# A minibinder on the helix and strand of a response regulator receiver

A phenylalanine projects from a helix of the target, and side chains from two helices of the starting minibinder gather around its ring. The target is a response regulator receiver from Pseudomonadota, and the binder is 64 residues long. Every structure here is computed, and every outcome comes from comparing predicted interfaces, with nothing measured.

Target sequence: MDLVSTSNTGASILIVDSDIIVRNALGDYLRHCGYRVVEAASSDEALLALGETSLSVDVVLCDTAVAGSLTGFELAMWVRRNRPELEVRLAASVEGATKVAANLCDSGPHLARPYEPQGVVDYIVQRRATQQRNSSQSSSHD

Starting binder: MEEAKERIERIYDEALAKSLDAAYLALYRMLLAIEAGGYTKEEADELWDLIMEKFDEVMRRRAQ

Modelled complex:
């Protein structure tokens, strides 16, 4: 069945990544290929989302270096142990995370990638470089 | 399949003899290799279970 209610159901992905640029870019990519996306900026936020009975999550895409009480690797182990029905994907790089997202789109609601994954990688890298430079300049007013 | 499990055990034991941090990194690297490697889902699940067992041991020791 490929009719999707916009209210709350269907295939959902939890993105766990402390970098707002990465989360936004990957979230947009996955939403464009038909997934509902839940975002968590830390492993603690991810655990809360996974415990929320009103949220439906099918896949957890987790950055290994995410902030919180657990690393992304540790969160993946927790999910596998406590929620074995969920699919867990680990990524150690922007390139890896984007590749996983593109693969999820290939088998997702639209069965297609919304646009070239390399563009997502390039955007994230460029935005991170700009943010780093700006943060260094603004930190001088402490 | 038994060869892959024996390799994981050997790599883990060698790393653990050095330190808990080395063991942790070895488990992390092996898990990433399983995700990238050409294992069937069944094979990957078995290897994941083995890594989880070792991971629990590392975390128990770190908590002490």
């Amino acid at each position: 069945m490929d009719l999707v209610s916009t209210s709350n159901t269907g295939a959902s992905i939890l993105i766990v990544d402390s970098d707002i640029i990465v989360r936004n870019a990957l979230g947009d990519y996955l939403r464009h290929c038909g997934y509902r996306v839940v975002e968590a900026a830390s492993s603690d936020e991810a655990l809360l989302a996974l415990g929320e009975t009103s949220l439906s999550v099918d896949v957890v895409l987790c950055d290994t270096a995410v902030a919180g009480s657990l690393t992304g690797f540790e969160l993946a182990m927790w999910v596998r142990r406590n929620r074995p029905e969920l699919e867990v994907r680990l990524a150690a790089s922007v390139e890896g995370a984007t590749k996983v997202a593109a693969n999820l789109c290939d088998s997702g609601p639209h069965l297609a990638r919304p646009y070239e994954p390399q563009g997502v990688v390039d955007y994230i890298v460029q935005r991170r470089a700009t943010q780093q430079r700006n943060s260094s300049q603004s930190s001088s007013h402490d | 399949m038994e060869e892959a499990k024996e390799r994981i055990e050997r790599i883990y034991d060698e790393a653990l003899a050095k330190s808990l941090d080395a063991a942790y990194l070895a488990l992390y690297r092996m898990l990433l290799a399983i995700e990238a490697g050409g294992y069937t889902k069944e094979e990957a699940d078995e290897l994941w279970d083995l890594i989880m067992e070792k991971f629990d041991e590392v975390m128990r020791r770190r908590a002490q």

That phenylalanine is the target's Phe73. With Met77 on the same helix and Leu90 on a neighboring strand, it forms a nonpolar patch bordered by the charged Glu74, Arg80, Arg81 and Arg89. The binder's helix 2 presents Tyr24, Leu27, Tyr28, Leu31 and Leu32 to this surface. Helix 3 adds Trp48, Met52 and Phe55, while its Asp45, Asp49 and Asp56 pair with target arginines. Each variant makes one substitution in the incumbent, the best binder so far, and is compared with it.

## Helix 3 beside the target's Arg80

With Trp48Phe, the modelled complex seems far more tightly bound. The binder's tryptophan lies against Ala76, Met77 and Arg80 of the target helix, whereas the smaller phenylalanine meets Leu90 on the strand, and the whole binder shifts. Its Tyr28 and Leu31 now reach the target's Ala92, and its Glu35 reaches Ala91. In exchange, binder Tyr24 loses its hydrogen bond and packing with Glu74, and Leu27 draws away from Phe73.

The bulky indole may have held the binder off the strand, although so much moves that no single contact can take the credit. The Phe48 variant becomes the incumbent.

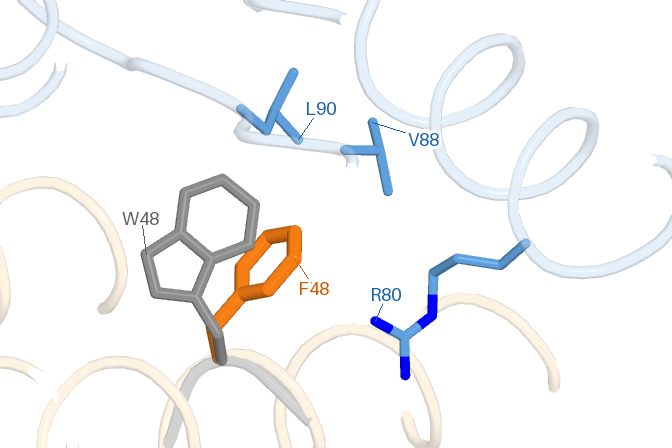
Trp48Phe, with the old binder laid onto the new pose, shows the old side chain in gray, the new one in orange and target residues Arg80, Val88 and Leu90 in blue. Throughout, dashed lines are the polar contacts of just the one model drawn; the text goes by what most predictions agree on, which may be fewer bonds.

## The target's strand and neighboring loops

Predicted binding for the Leu32Ser variant shows a large loss relative to the incumbent. Leu32 rests against the target's loop residue Ala92, which serine only grazes. Binder Tyr28 picks up a contact with Phe73, but this does not compensate. A short, polar side chain probably leaves uncovered a nonpolar spot that leucine shields from water.

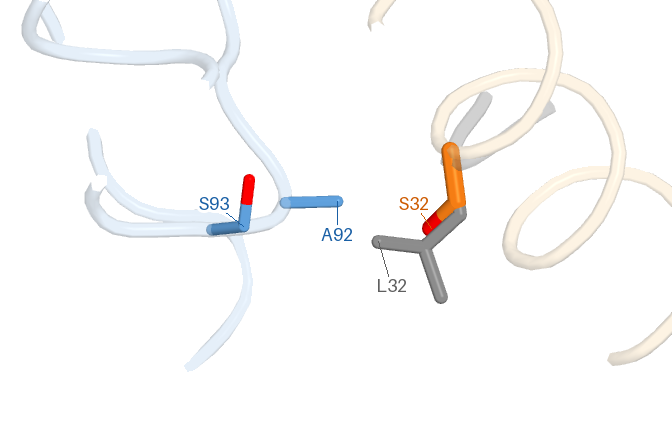
Leu32Ser is shown beside target residues Ala92 and Ser93.

The way I read the prediction, Tyr28Met is a large loss for binding. In the incumbent, the tyrosine lies against the target's Thr64 and Ala92, and with methionine the binder cannot be placed reliably. This arrangement may need a broad, rigid ring between those loop residues, but there are no trustworthy new contacts to check that against.

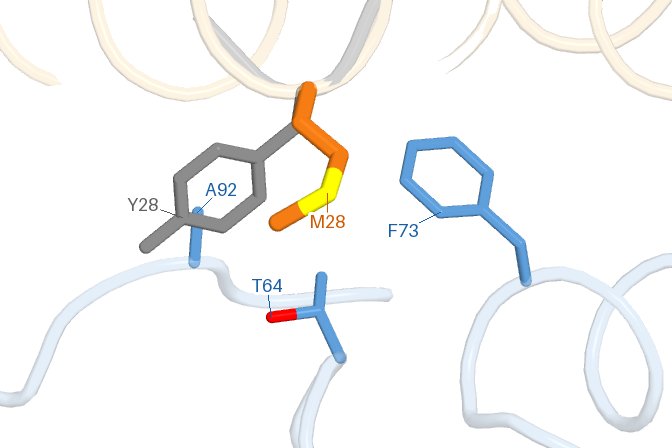
Tyr28Met is laid onto the earlier design's pose, near target residues Thr64, Phe73 and Ala92.

My read on Lys41Gln is a loss in predicted affinity. Lys41, on the binder's helix 3, only brushes the target's Glu87, while glutamine settles against Asn103. Removing the positive charge may cost a loose attraction to the glutamate, since charges can interact without close packing. The new contact brings no net benefit, and lysine stays.

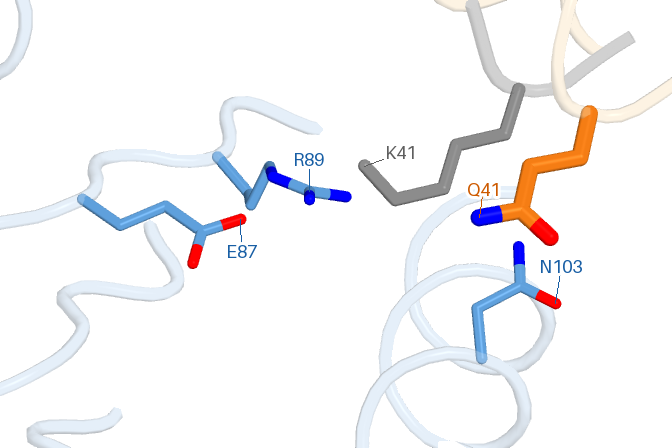
Lys41Gln appears with target residues Glu87, Arg89 and Asn103.

With Phe48Ile in place, the binder is predicted to fall far short of the incumbent. The phenyl ring reaches the target's Leu90, but isoleucine finds no lasting partner. Both side chains are hydrophobic, so the difference probably lies in shape: isoleucine is shorter, branches next to the backbone and has no flat face.

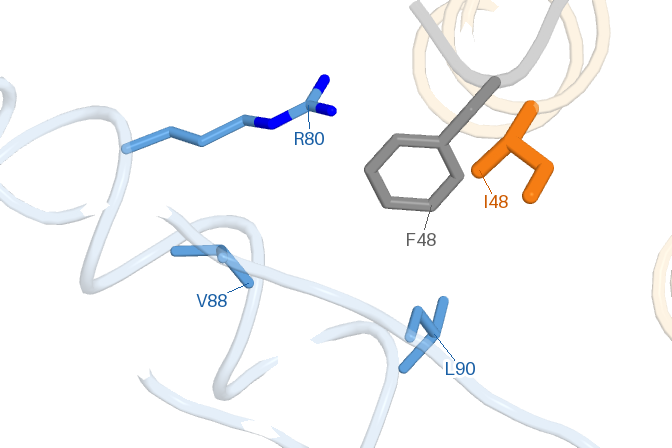
Phe48Ile is drawn with target residues Arg80, Val88 and Leu90.

With Tyr28Phe, the computed complex seems more loosely bound. The substitution removes only the hydroxyl, and the ring still touches the target's Thr64 and Ala92, so the contacts do not explain the loss. In this pose, tyrosine is favored over both phenylalanine and methionine.

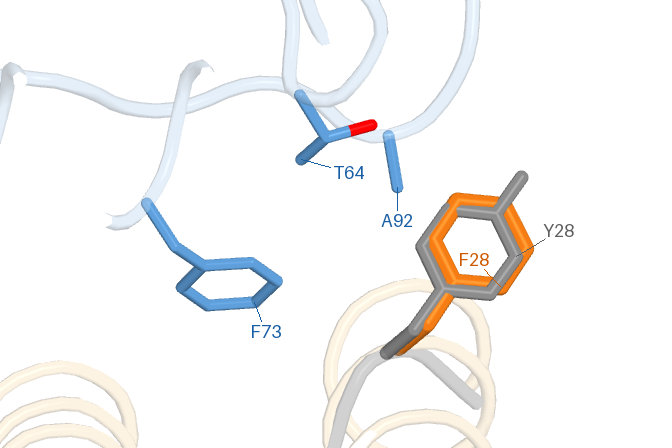
Tyr28Phe sits among target residues Thr64, Phe73 and Ala92.

## The target's Phe73 and the charged border

For the Leu27Arg variant, computed binding falls far below that of the incumbent. Leu27 makes only glancing contact with the target's Phe73, yet arginine leaves the binder without a dependable position. A long, charged side chain may be hard to accommodate beside the nonpolar patch, or it may disturb the binder's own helix packing. Light contact with the target does not mean that a position is free to change.

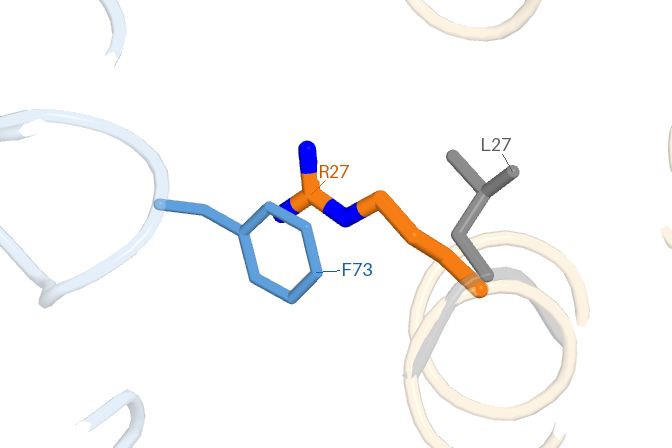
Lys-free of other changes, Leu27Arg is laid onto the earlier design's pose beside the target's Phe73.

As I see it, Lys41Glu is a predicted loss for binding. The lysine's faint contact with the target's Glu87 gives way to a salt bridge between the new glutamate and Arg89. An exposed salt bridge often yields little, because water already solvates both charges well, and Glu87 may also repel the new acid. Both replacements at position 41 fit a preference for positive charge there.

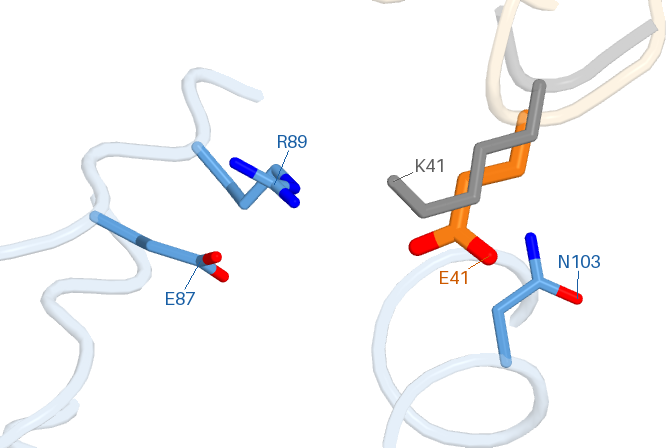
Lys41Glu is shown with target residues Glu87, Arg89 and Asn103.

I read Asp49Gly as a large loss in expected affinity. Asp49 forms a salt bridge with the target's Arg80, which glycine scarcely reaches. Glycine also makes the backbone more flexible and tends to destabilize helices, so the cost may combine a missing charge pair with a less steady helix 3.

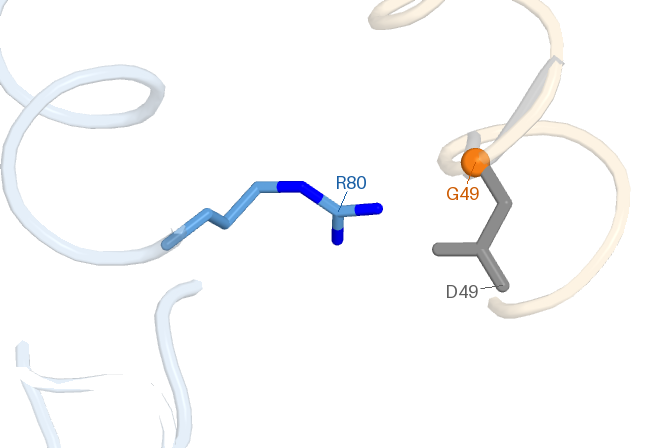
Asp49Gly is shown opposite the target's Arg80.

## Helix 3 from the target's Met77 to the strand

With Phe55Tyr in place, the modelled binder underperforms the incumbent by a wide margin. Phe55 nestles among the target's Phe73, Glu74 and Met77, whereas the tyrosine variant has no convincing docked arrangement. The likely difficulty is the added hydroxyl, which needs both room and a hydrogen-bond partner if it is to be buried.

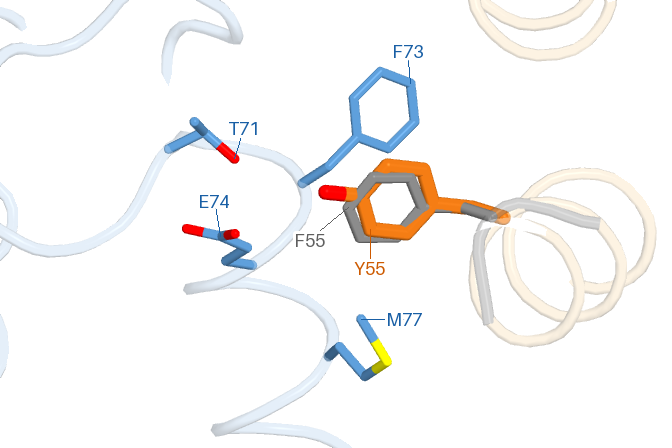
Phe55Tyr appears with target residues Thr71, Phe73, Glu74 and Met77.

With Met52Leu, the predicted complex seems much more loosely bound. In the incumbent, Met52 stretches across the target's Phe73, Ala76, Met77 and Arg80. Leucine keeps the other partners but loses Met77. Methionine's unbranched, flexible chain probably follows the surface of this helix in a way that the forked leucine cannot, despite their similar volume.

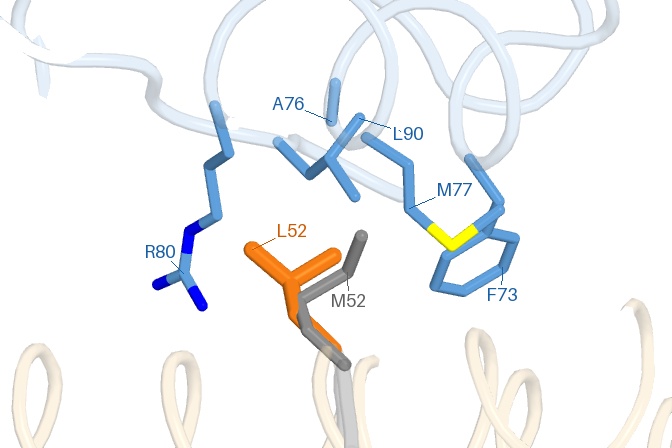
Met52Leu is drawn with target residues Phe73, Ala76, Met77, Arg80 and Leu90.

Modelled binding for the Met52Tyr variant also shows a large loss relative to the incumbent. Where methionine fits along the target helix, tyrosine yields no reliable complex, perhaps because its rigid ring crowds the space. Taken with the leucine result, this suggests that position 52 needs a slender, adaptable side chain.

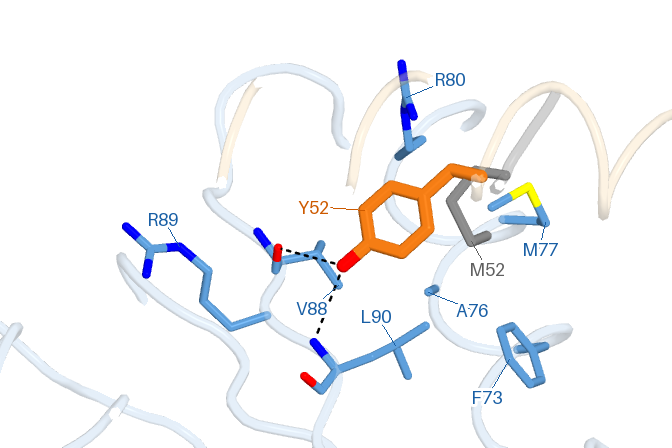
Met52Tyr is shown amid target residues including Phe73, Met77, Arg80 and Leu90.

To my eye, Asp45Trp is a large loss for predicted binding. Asp45, which pairs with the target's Arg80 in the starting design, pairs with Arg89 in the incumbent. Tryptophan lies against that same arginine but cannot balance its charge. Aromatic rings can interact well with arginine, yet the small acid appears to suit this border much better.

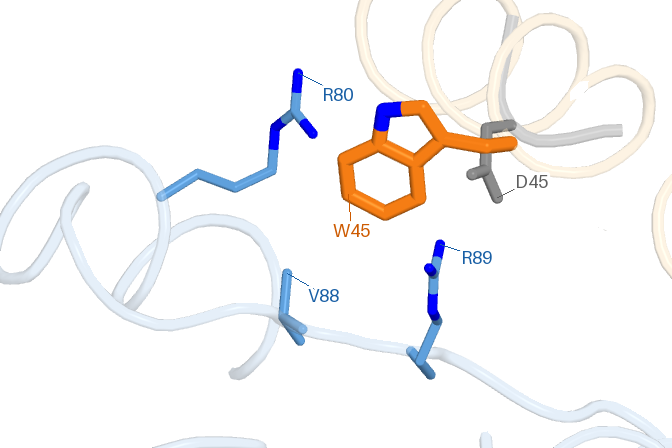
Asp45Trp appears beside target residues Arg80, Val88 and Arg89.

My reading of Phe48Ser is a loss in computed affinity. Serine gives up the ring's contact with the target's Leu90 and makes no consistent one of its own, although binder Leu31 gains a contact with Phe73. That adjustment might be why the setback is milder than with isoleucine. Among the residues tried at position 48, only phenylalanine settles against Leu90, and it remains in the incumbent.

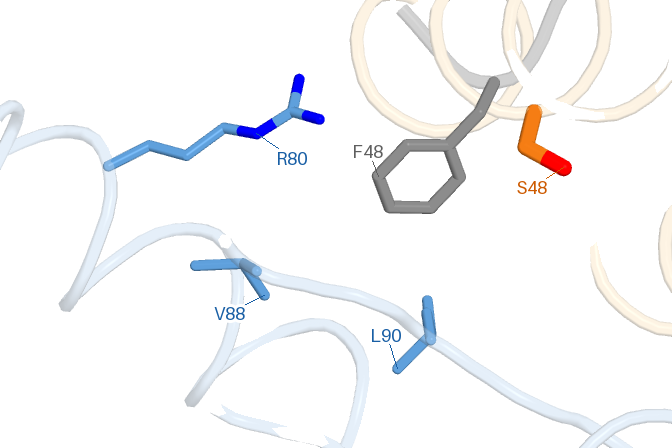
Phe48Ser is shown with target residues Arg80, Val88 and Leu90.

## Helix 2 across the target's helix and strand

With Leu31Tyr in place, the binder is predicted to outperform the incumbent. Leucine touches the target's Leu90 and Ala92, on the strand side of the site. Tyrosine keeps Leu90 and extends to Phe73, Met77 and Arg80 on the helix, so its larger ring plausibly helps by spanning the nonpolar patch.

The binder shifts again. Its Tyr24 recovers the hydrogen bond and packing with Glu74, and Leu27 returns to Phe73. Meanwhile, binder Tyr28 leaves Ala92, and Glu35 loses both its contact with Ala91 and a hydrogen bond to the backbone of Ala92. The new incumbent carries Leu31Tyr + Trp48Phe.

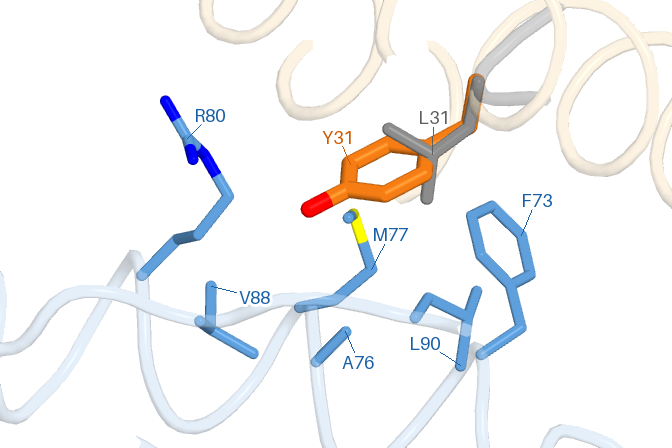
Leu31Tyr is shown with the old binder laid onto the new pose, near target residues including Phe73, Met77, Arg80 and Leu90.

With Tyr24Phe, the modelled complex seems far more loosely bound. Tyr24 leans on the target's Phe73 and Glu74 while forming hydrogen bonds to Thr71 and Glu74. Without the hydroxyl, the binder's placement becomes uncertain. Phenylalanine could offer much the same packing, which suggests that the hydrogen bonds anchor this end of helix 2.

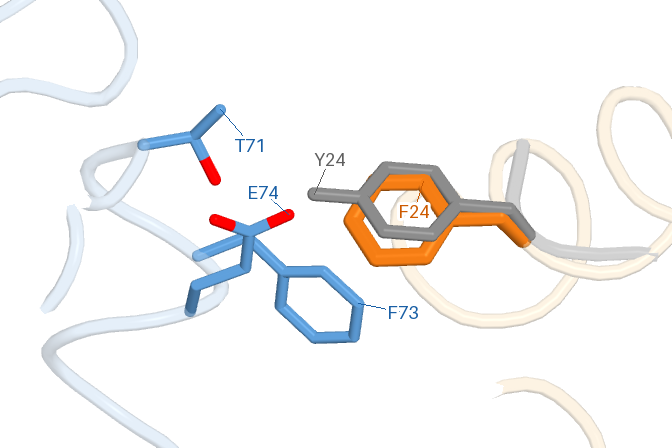
Tyr24Phe is laid onto the earlier design's pose, with target residues Thr71, Phe73 and Glu74.

For the Glu35Arg variant, predicted binding drops far below that of the incumbent. Glu35 lies along the target's Arg89 and forms a hydrogen bond to the backbone of Leu90, while the arginine variant finds no well-defined position. Arginine cannot accept a hydrogen bond as a carboxylate does, and it would bring a positive charge close to Arg89. Either effect could undo the hold on the strand.

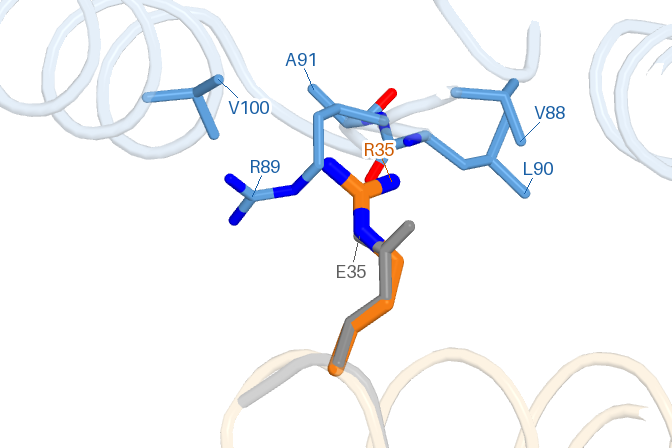
Glu35Arg is laid onto the earlier design's pose, near target residues including Arg89, Leu90 and Ala91.

The way I see it, Tyr28Met on the present incumbent is a gain for predicted binding. Tyrosine here touches the target's Thr64 and Phe73 and forms a hydrogen bond to Thr64. Methionine keeps both neighbors without that bond, and binder Leu32 gains a contact with Ala91. The substitution is carried forward.

The same change is a large predicted loss while position 31 is leucine and Tyr28 rests on Ala92. The two backgrounds differ only by Leu31Tyr. Perhaps, once Tyr31 spans the patch, a ring at position 28 is no longer needed and a flexible chain lets helix 2 settle closer. A substitution's value can therefore depend on its neighbors and on the pose.

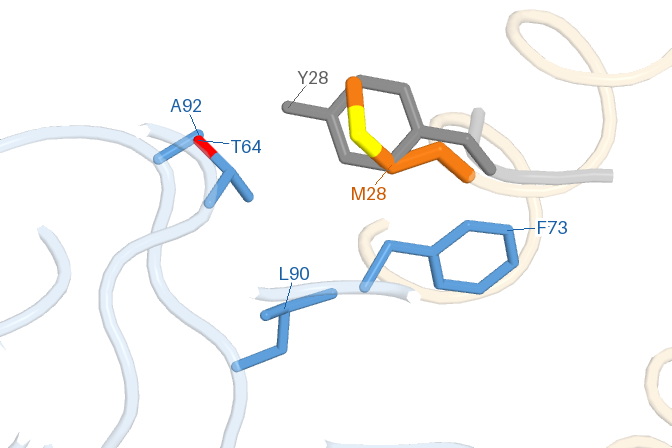
Tyr28Met is drawn with target residues Thr64, Phe73, Leu90 and Ala92.

## The whole interface

The best design overall carries Tyr28Met + Leu31Tyr + Trp48Phe. It is predicted to bind far better than the starting design, and its interface is modelled with confidence.

Final binder: MEEAKERIERIYDEALAKSLDAAYLALMRMYLAIEAGGYTKEEADELFDLIMEKFDEVMRRRAQ

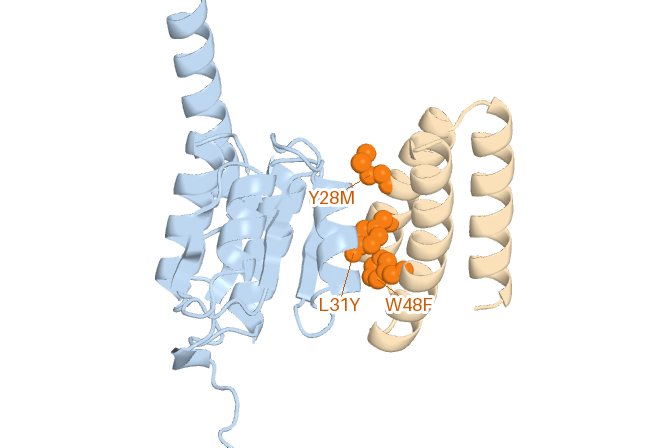
The whole final complex shows the target in pale blue, the binder in pale orange and the side chains that differ from the start as orange spheres.

The predictions favor a binder that covers the target's Phe73, Met77 and Leu90 with closely fitted, largely nonpolar side chains. On helix 2, that means a tyrosine at 31 spanning helix and strand, leucines at 27 and 32, and methionine at 28 provided that Tyr31 is present. On helix 3, it means a flexible methionine at 52 and phenylalanines at 48 and 55, with Phe48 lying against the target's Arg80 in the final pose.

Around this center, the predictions favor matched polar groups. Binder Tyr24 offers its hydroxyl to Thr71 and Glu74, and Glu35 engages Arg89 and the Leu90 backbone. Asp45 and Asp49 pair with the target's Arg80, and Asp56, which no variant tests, pairs with Arg81. At the periphery, lysine is preferred at binder position 41.

The changes to avoid are positive charge at binder positions 27 and 35, loss of the acids at 45 and 49, a hydroxyl added at 55 or removed at 24, and serine at 32 or 48. Hydrophobicity alone is not enough either: tryptophan or isoleucine at 48 and leucine or tyrosine at 52 are all predicted to serve much less well than the residues retained.